A nanobody against a PRC-barrel domain protein from Algoriphagus

How do you grip a surface where oily rings sit right beside acidic side chains? Covering the rings sheds water, which is favorable, but covering a charge is costly unless you supply a partner. That is the problem posed by this site on a PRC-barrel domain-containing protein from Algoriphagus. All the structures and binding effects here are computed, not measured, and may be mistaken.

Here is the target: MNTDYHFPISSSTTCHCTIKTARDEKVGKIKDLMIDTETGEVVYAVLAIDEGFLNMGTKLLALPWQAFHFHTQQHDVIIVNVDKEKLEKAPGFDEDNWPSGPQHEFIDDIHTYYGFERRLIKA

And here is the starting nanobody: DVQLVESGGGLVQAGGSLRLSCAASGFTFSNSVMYWGRQAPGKGREWVSGILSDGSFAAYASSVKGRFTISRDNAKNTLYLQMNNLKPEDTALYYCVKAFKEWGLFRFINEKNAYWGQGTQVTVSS

Computed backbone of the complex, before any changes:
């Protein structure tokens, strides 16, 4: 039995929040939320790192939704529970190379990379 | 001038092993995510495996997971693919692949935005 309290937040609000590490280091912003079309769950978030590539667009990262936690007291801050060095070394993509198709194996790979178990779809 | 030169292909019996190598030049190899791709006769190109620039993480196509191991030696600018328990369906031209950018997705490579070597042929007989 899942006893977690669930509450709604708009995607617009989520994408306007400042993303910080647990060490209060500003990372960037969530650019988009990728939603499973069958379950309606957010499968991963696309994080835009504040530093982009010169003349080549911005580095985007796909992170499991479980990596993000809302700040308990600062309602415009979301904490990403991944250290900055791991985010900097992570593979990423740009506007021209978004993940495509069903992405099932890609989603499994990002969960493994970041050290999260992939959650089962709840009934 | 990015150059990717594959070697180590050949004819092998089903159940056998091969180790592919890719000599890389013309870019900073140690900064780049690297991939192996393949193309079976009459089929499109298929992503096989990818590895982070420092070798700390690798991903595999489900058809090869557990049998193939990607690795790299950044001191020698060389990418490897150890292929064990080979099957006839592994018969293909195997390519070393570098995305245009130093970073890329674990799994998918946009074929139009990547450098592909000439390939090394692997043939697995029954």
């Amino acid at each position: 039995m899942n006893t977690d309290y669930h509450f709604p937040i708009s995607s617009s609000t989520t994408c306007h929040c400042t993303i910080k590490t647990a060490r209060d280091e500003k990372v960037g912003k969530i650019k988009d939320l990728m939603i499973d079309t069958e379950t309606g769950e957010v499968v991963y978030a696309v994080l835009a790192i504040d530093e982009g590539f010169l003349n080549m667009g911005t580095k985007l990262l796909a992170l499991p939704w479980q990596a993000f936690h809302f700040h308990t007291q600062q309602h415009d801050v979301i904490i990403v529970n991944v250290d900055k060095e791991k985010l900097e070394k992570a593979p990423g993509f740009d506007e021209d190379n978004w993940p495509s198709g069903p992405q099932h194996e890609f989603i499994d790979d990002i969960h493994t990379y970041y050290g999260f178990e992939r959650r089962l779809i709840k009934a | 001038d990015v150059q990717l030169v594959e070697s180590g292909g050949g004819l092998v019996q089903a159940g056998g092993s091969l180790r592919l190598s890719c000599a890389a030049s013309g870019f900073t190899f140690s900064n780049s995510v690297m991939y192996w791709g393949r193309q079976a006769p009459g089929k499109g190109r298929e992503w096989v495996s990818g590895i982070l620039s420092d070798g700390s993480f690798a991903a595999y196509a489900s058809s090869v997971k557990g049998r193939f191991t990607i690795s790299r030696d950044n001191a020698k600018n060389t990418l490897y693919l150890q292929m064990n328990n080979l099957k006839p369906e592994d018969t293909a031209l195997y390519y070393c692949v570098k995305a245009f950018k130093e970073w890329g997705l674990f799994r998918f490579i946009n074929e139009k935005n990547a450098y592909w070597g000439q390939g090394t042929q692997v043939t697995v007989s029954s």

Numbering runs sequentially along each chain, with no antibody scheme. The target offers a loop carrying P91, G92, F93, N97 and P99, beside a helical stretch carrying E105, F106, D109, I110, T112 and Y113. The binder meets them with CDR2, including L52 and F57, and CDR3, including residues 101 to 110. Both chains have an F106, so listen for whose is meant. Each variant is made from, and compared with, the best design so far, which I call the reference.

Variant 1. We begin with the binder's F106→Y, where the phenylalanine rests on target P91. We examine binding, and the predicted result is a large loss relative to the reference. The variant cannot be placed reliably on the target. Tyrosine adds only a hydroxyl, so perhaps that group finds neither room nor a hydrogen-bond partner.

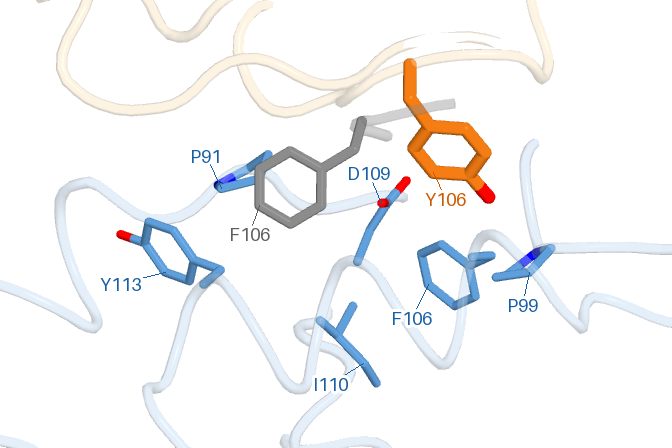
Binder F106→Y laid onto the reference pose near target P91, F106 and Y113, with the old side chain gray, the new one orange and target residues blue. In every panel, a dashed line is a polar contact in that particular model; the description keeps to bonds found in a majority of the models.

Variant 2. In CDR2, L52 lies against target P91 and Y113. Introduce L52→E and what you get is a steep decline in predicted binding. No dependable complex emerges. A carboxylate between two rings would plausibly give up its water and get little back.

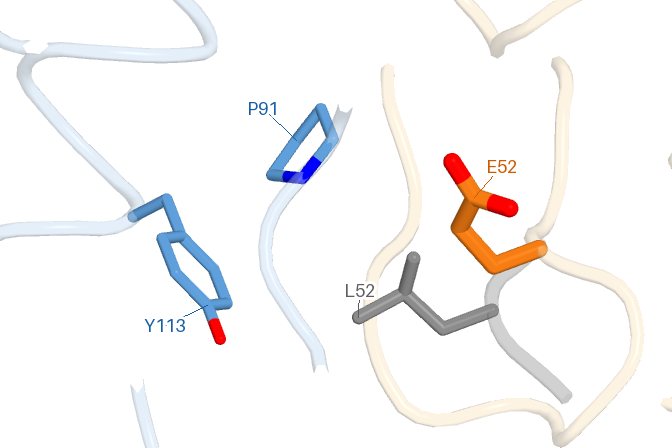
Binder L52→E, with target P91 and Y113.

Variant 3. Now take R107→I, N110→T and N113→R together. Binder R107 leans on target E105 and F106 and forms salt bridges with E105 and D109; N110 hydrogen-bonds to target N97, which N113 just grazes. Bottom line on this trio: much poorer predicted binding. The pose is uncertain. I suspect the missing salt bridges, but the replacements cannot be separated.

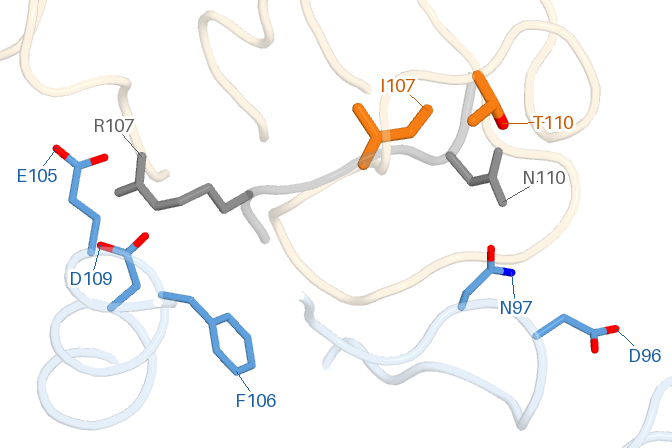
Binder R107→I and N110→T laid onto the reference pose, with target N97, E105, F106 and D109.

Variant 4. Next come F57→Y and R107→V. Binder F57 covers target T112 and Y113, while R107 pairs with the helix's acids. My guess, from the prediction, is that the combination greatly weakens binding. There is no trustworthy pose to inspect. Valine cannot offset negative charge, though the new hydroxyl at 57 could share the blame.

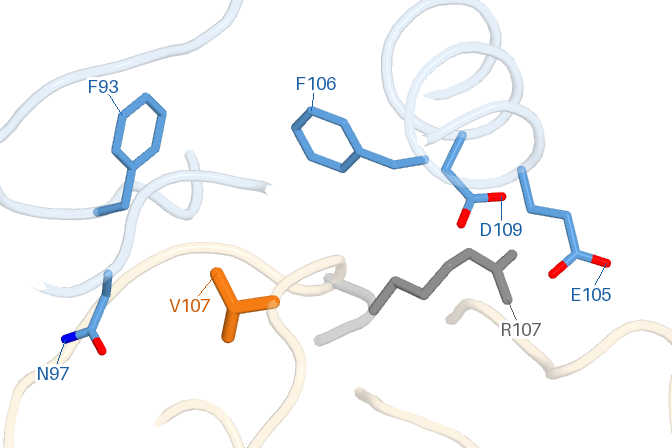
Binder R107→V laid onto the reference pose, with target E105, F106 and D109.

Variant 5. Here L52→I alters the leucine against target P91 and Y113, and R107→Y alters the partner of target E105 and D109. Given these two, the model would expect diminished binding, a plain loss though a smaller one than those so far. Placement is again unreliable. Isoleucine branches nearer the backbone and tyrosine lacks the positive charge; either might matter.

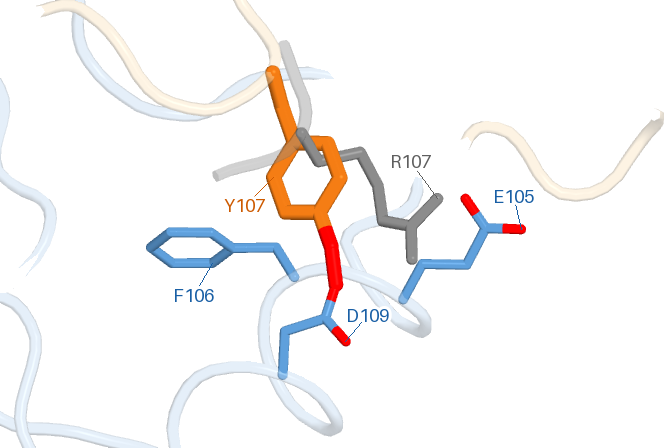
Binder R107→Y, with target E105, F106 and D109.

Variant 6. Consider A59→V with L105→V. Binder A59 hardly reaches target D109; L105 makes a backbone hydrogen bond with target G92 and nestles against F93, P99 and F106. Looking at predicted binding, we find a gain over the reference. V59 now presses on D109, whereas V105 only brushes P91 and G92, and binder R107 leaves target F106. Better filling at 59 may help, but the contacts do not fully explain the gain. Both valines are carried forward.

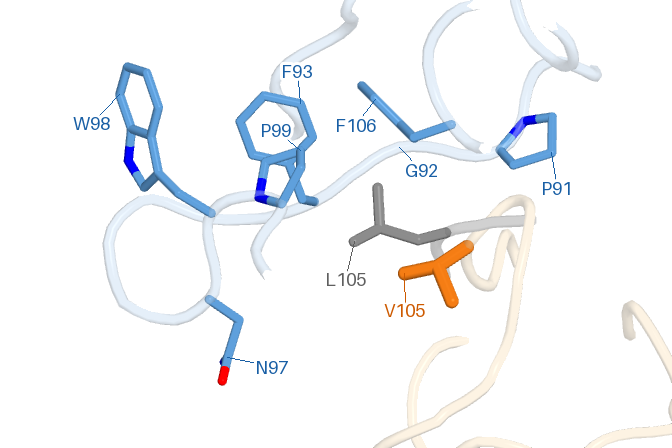
Binder L105→V, with target P91, G92, F93, P99 and F106.

Variant 7. We try D54→S, V105→L and N113→Y. In this reference, binder D54 forms a salt bridge with target K89, V105 skims target P91 and G92, and N113 skims N97. Make these replacements and predicted binding drops sharply. The model settles on no convincing complex. Leucine at 105 is compatible with the starting pose, so my suspicion falls more on the lost charge or the bulky tyrosine.

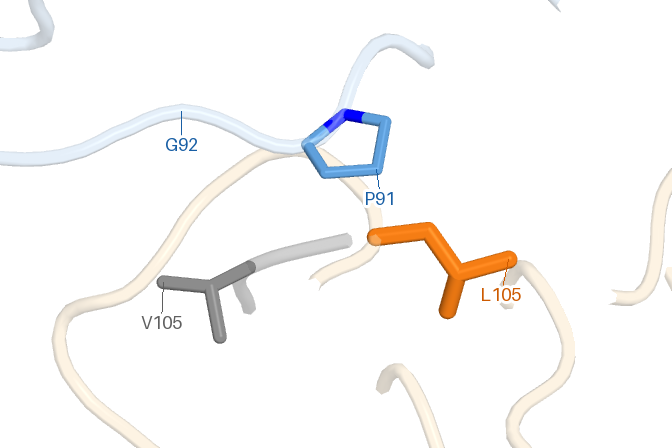
Binder V105→L laid onto the reference pose, with target P91 and G92.

Variant 8. D54→N alone addresses that same partner of target K89. The bottom line here is far poorer predicted binding, and the docking becomes uncertain. Asparagine keeps roughly the shape of aspartate without its charge, which suggests that the charge matters in this reference. That would fit the serine variant too.

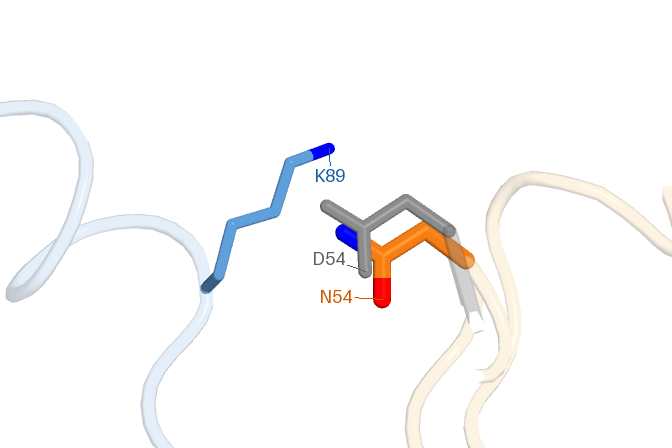
Binder D54→N, with target K89.

Variant 9. Now we have V59→N and G104→V. Binder V59 sits against target D109, and G104 shares a backbone hydrogen bond with target G92. My reading of the prediction is that this pair weakens binding. N59 keeps the contact with D109 and adds a hydrogen bond. V104 scarcely meets G92, whose backbone bonding passes to binder W103 and V105. Binder V105 gains target F106, but the binder's own F106 loses target F106, I110 and Y113, which it touches in the reference. That rearrangement may cost more than the new bonds return.

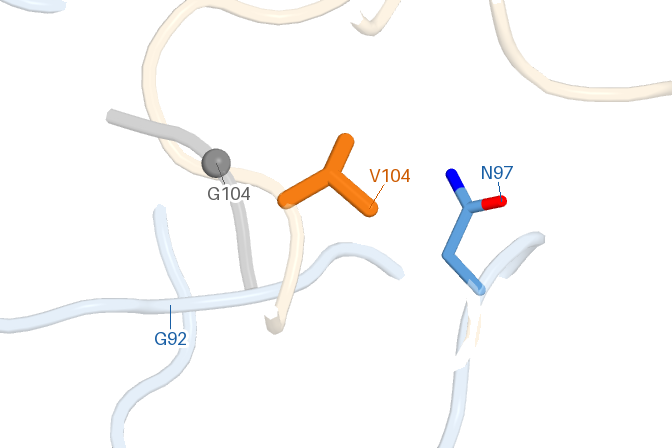
Binder G104→V, with target G92 and N97.

Variant 10. This one combines L52→D, G104→Q and F106→T. Binder L52 contacts target P91 and Y113, G104 bonds to G92, and binder F106 spans target P91, F106, D109, I110 and Y113. Given all three, the model expects greatly diminished binding. It offers no reliable arrangement. An acid at 52 recalls variant 2 and could be enough, so we learn little about the other two.

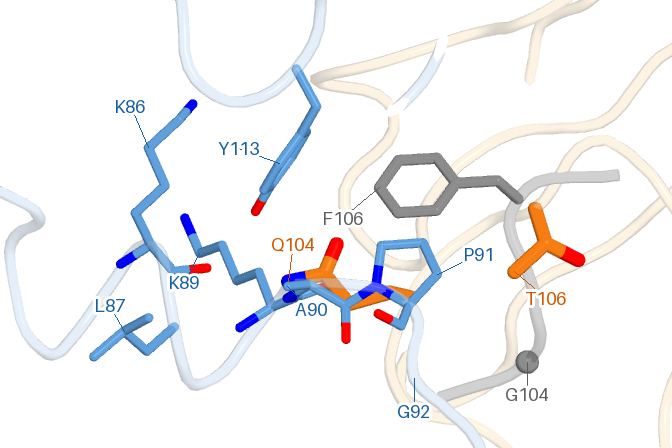
Binder F106→T and G104→Q laid onto the reference pose, with target K89, P91, G92 and Y113.

Variant 11. F57→V replaces the binder ring lying over target T112 and Y113. We ask about binding, and the computed answer is a large loss, with no well-defined complex. Valine is hydrophobic too, but probably too short to cover this part of the helix.

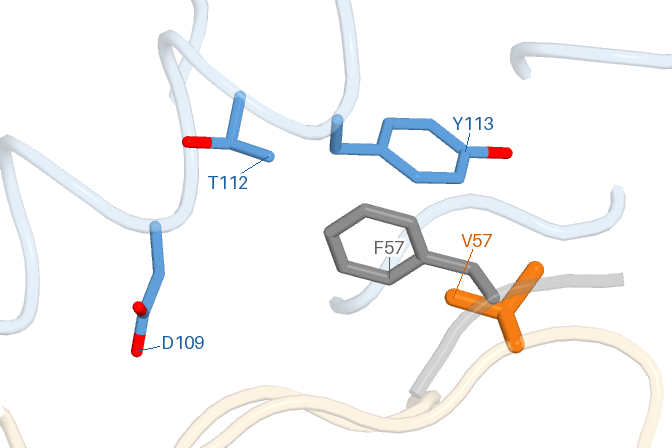
Binder F57→V, with target D109, T112 and Y113.

Variant 12. Back in CDR3, binder F106 reaches from target P91 across to F106, D109, I110 and Y113. Introduce F106→P and you get an improvement in predicted binding. Proline keeps only P91, but binder V105 picks up target F106 and a backbone hydrogen bond to G92, and F57 now reaches D109. Proline restricts the backbone, so it may hold the loop in a shape that serves its neighbors, which tyrosine and threonine would not enforce. P106 joins the reference.

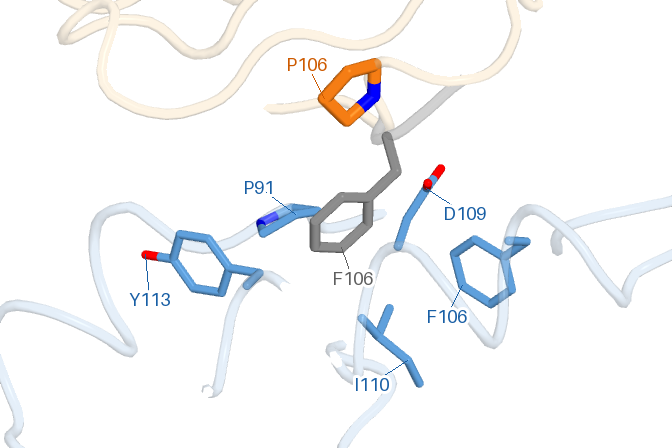
Binder F106→P, with target P91, F106, D109, I110 and Y113.

Variant 13. Next is F108→L, where the binder's ring touches target P99. Bottom line on this replacement: poorer predicted binding. L108 holds no lasting contact with the target, although binder V105 gains P91. With the loop as it stands, leucine seems to fall short of the surface.

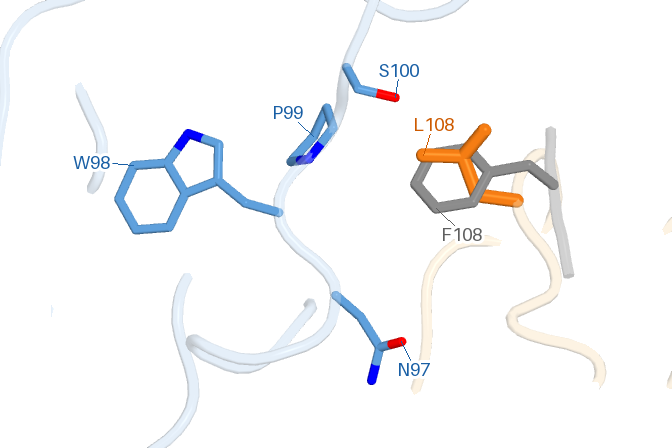
Binder F108→L, with target N97, W98, P99 and S100.

Variant 14. We make G104→Q, V105→F and I109→L. Binder G104 and V105 both hydrogen-bond through the backbone to target G92; V105 also meets target F93 and F106, and I109 has no persistent contact. Going by the prediction, my guess is that the set strengthens binding. F105 keeps the G92 bond and spreads over target P91, F106, D109 and I110, much of the surface vacated in variant 12. Q104 lightly brushes the target loop, binder W103 gains a backbone bond to G92, L109 stays clear, and D54 stops resting on K89. The new ring is a tempting explanation, but it is not tested alone. All three are carried forward.

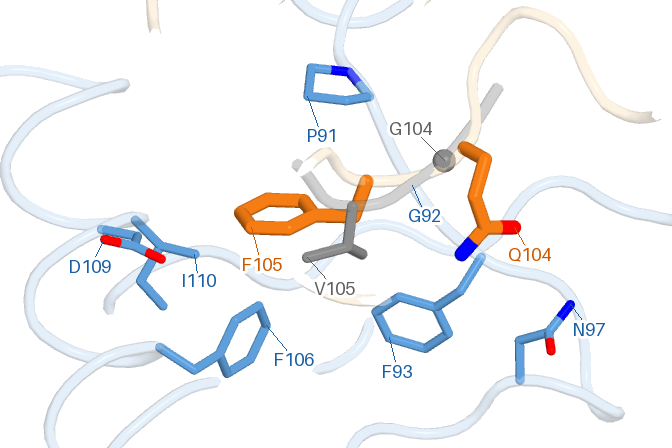
Binder V105→F and G104→Q, with target P91, G92, F93, F106, D109 and I110.

Variant 15. L52→M returns us to the leucine against target P91 and Y113. Given methionine, the model would expect much diminished binding, and it cannot position the variant with any assurance. Hydrophobicity alone is evidently not enough; the spot may need leucine's particular shape.

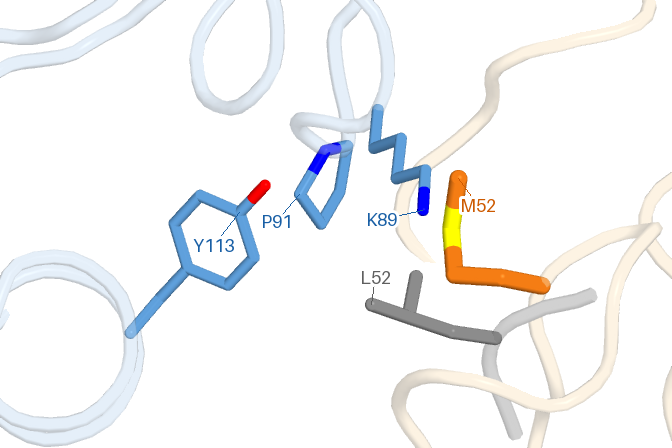
Binder L52→M, with target K89, P91 and Y113.

Variant 16. We revisit F108→L, in a reference where the ring touches both P99 and F106 of the target. Binding is again the question, and the predicted result is a gain. L108 tucks against target F93, P99 and F106, and its backbone hydrogen-bonds to N97, while binder N110 gives up its own bond to N97. This very replacement loses in variant 13, so the intervening changes have presumably repositioned the loop enough for leucine to fit. L108 is kept.

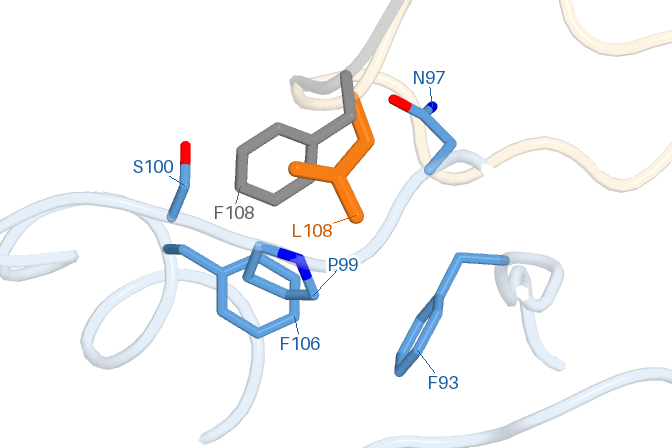
Binder F108→L, with target F93, N97, P99 and F106.

Variant 17. Take L52→I, L108→R and N110→S. Binder L52 rests on target P91 and Y113, L108 sits among F93, P99 and F106 while bonding to N97, and N110 lies against N97. Introduce these and predicted binding declines steeply. The pose shifts: R108 moves against N97 and hydrogen-bonds to target S100 and the W98 backbone, I52 retains only glancing contacts, and S110 disengages. Binder D54 regains its salt bridge to K89, but F105 and R107 stop pressing on target D109, and P106 leaves P91. The new polar bonds apparently cannot repay the lost packing.

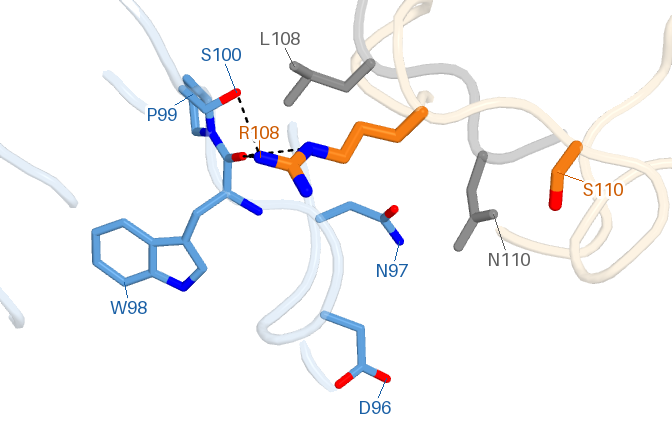
Binder L108→R and N110→S, with the old binder laid onto the new pose, near target N97, W98, P99 and S100.

Variant 18. Here L52→E and L108→I change the leucine on target P91 and Y113 and the leucine on target F93, P99 and F106. The bottom line is far poorer predicted binding, without a credible pose. Glutamate at 52 is already damaging by itself in variant 2, so we cannot judge isoleucine at 108.

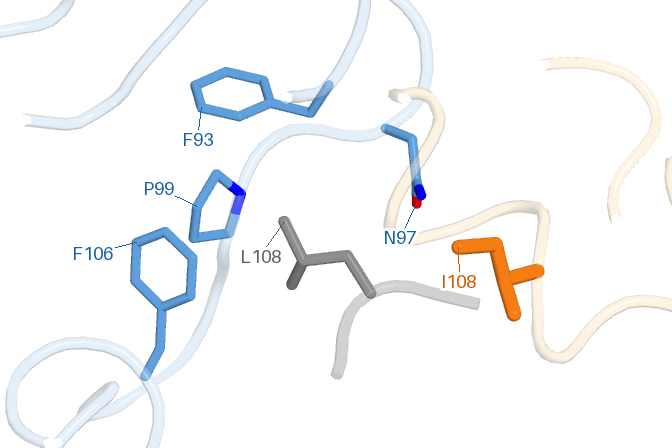
Binder L108→I laid onto the reference pose, with target F93, N97, P99 and F106.

The best design overall is therefore variant 16, with a confidently modelled interface and predicted binding far better than the start's. It carries A59→V, G104→Q, L105→F, F106→P, F108→L and I109→L.

Its sequence is: DVQLVESGGGLVQAGGSLRLSCAASGFTFSNSVMYWGRQAPGKGREWVSGILSDGSFAVYASSVKGRFTISRDNAKNTLYLQMNNLKPEDTALYYCVKAFKEWQFPRLLNEKNAYWGQGTQVTVSS

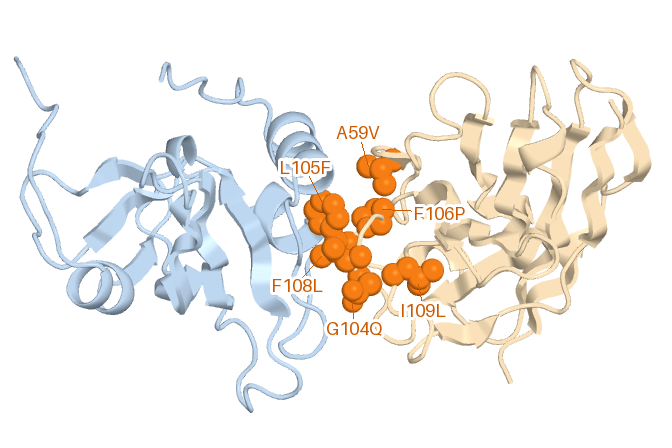
The final complex, with the target pale blue, the binder pale orange and the side chains that differ from the start as orange spheres.

So what does this target want? In CDR2, the predictions favor leucine at 52 against target P91 and Y113, a phenylalanine at 57 over T112 and Y113, and valine at 59 beside D109, though that valine is never tested alone. Aspartate at 54 is worth keeping, even though its salt bridge to target K89 comes and goes.

In CDR3, they favor W103 against target K59, G92 and F93, and a ring at 105 across target P91, F106, D109 and I110, with both residues hydrogen-bonding to the G92 backbone. Proline suits 106, and leucine suits 108 against target F93, P99 and F106, but only with the remodelled loop. Arginine at 107 answers target E105 and D109; every variant without it fares worse, although each has other replacements too.

The predictions argue against acids or even other hydrophobic shapes at 52, a small side chain at 57, tyrosine at 106, and trading close packing for extra hydrogen bonds. What they favor is well-fitted nonpolar side chains over the target's rings, with a positive charge beside the helix's acids.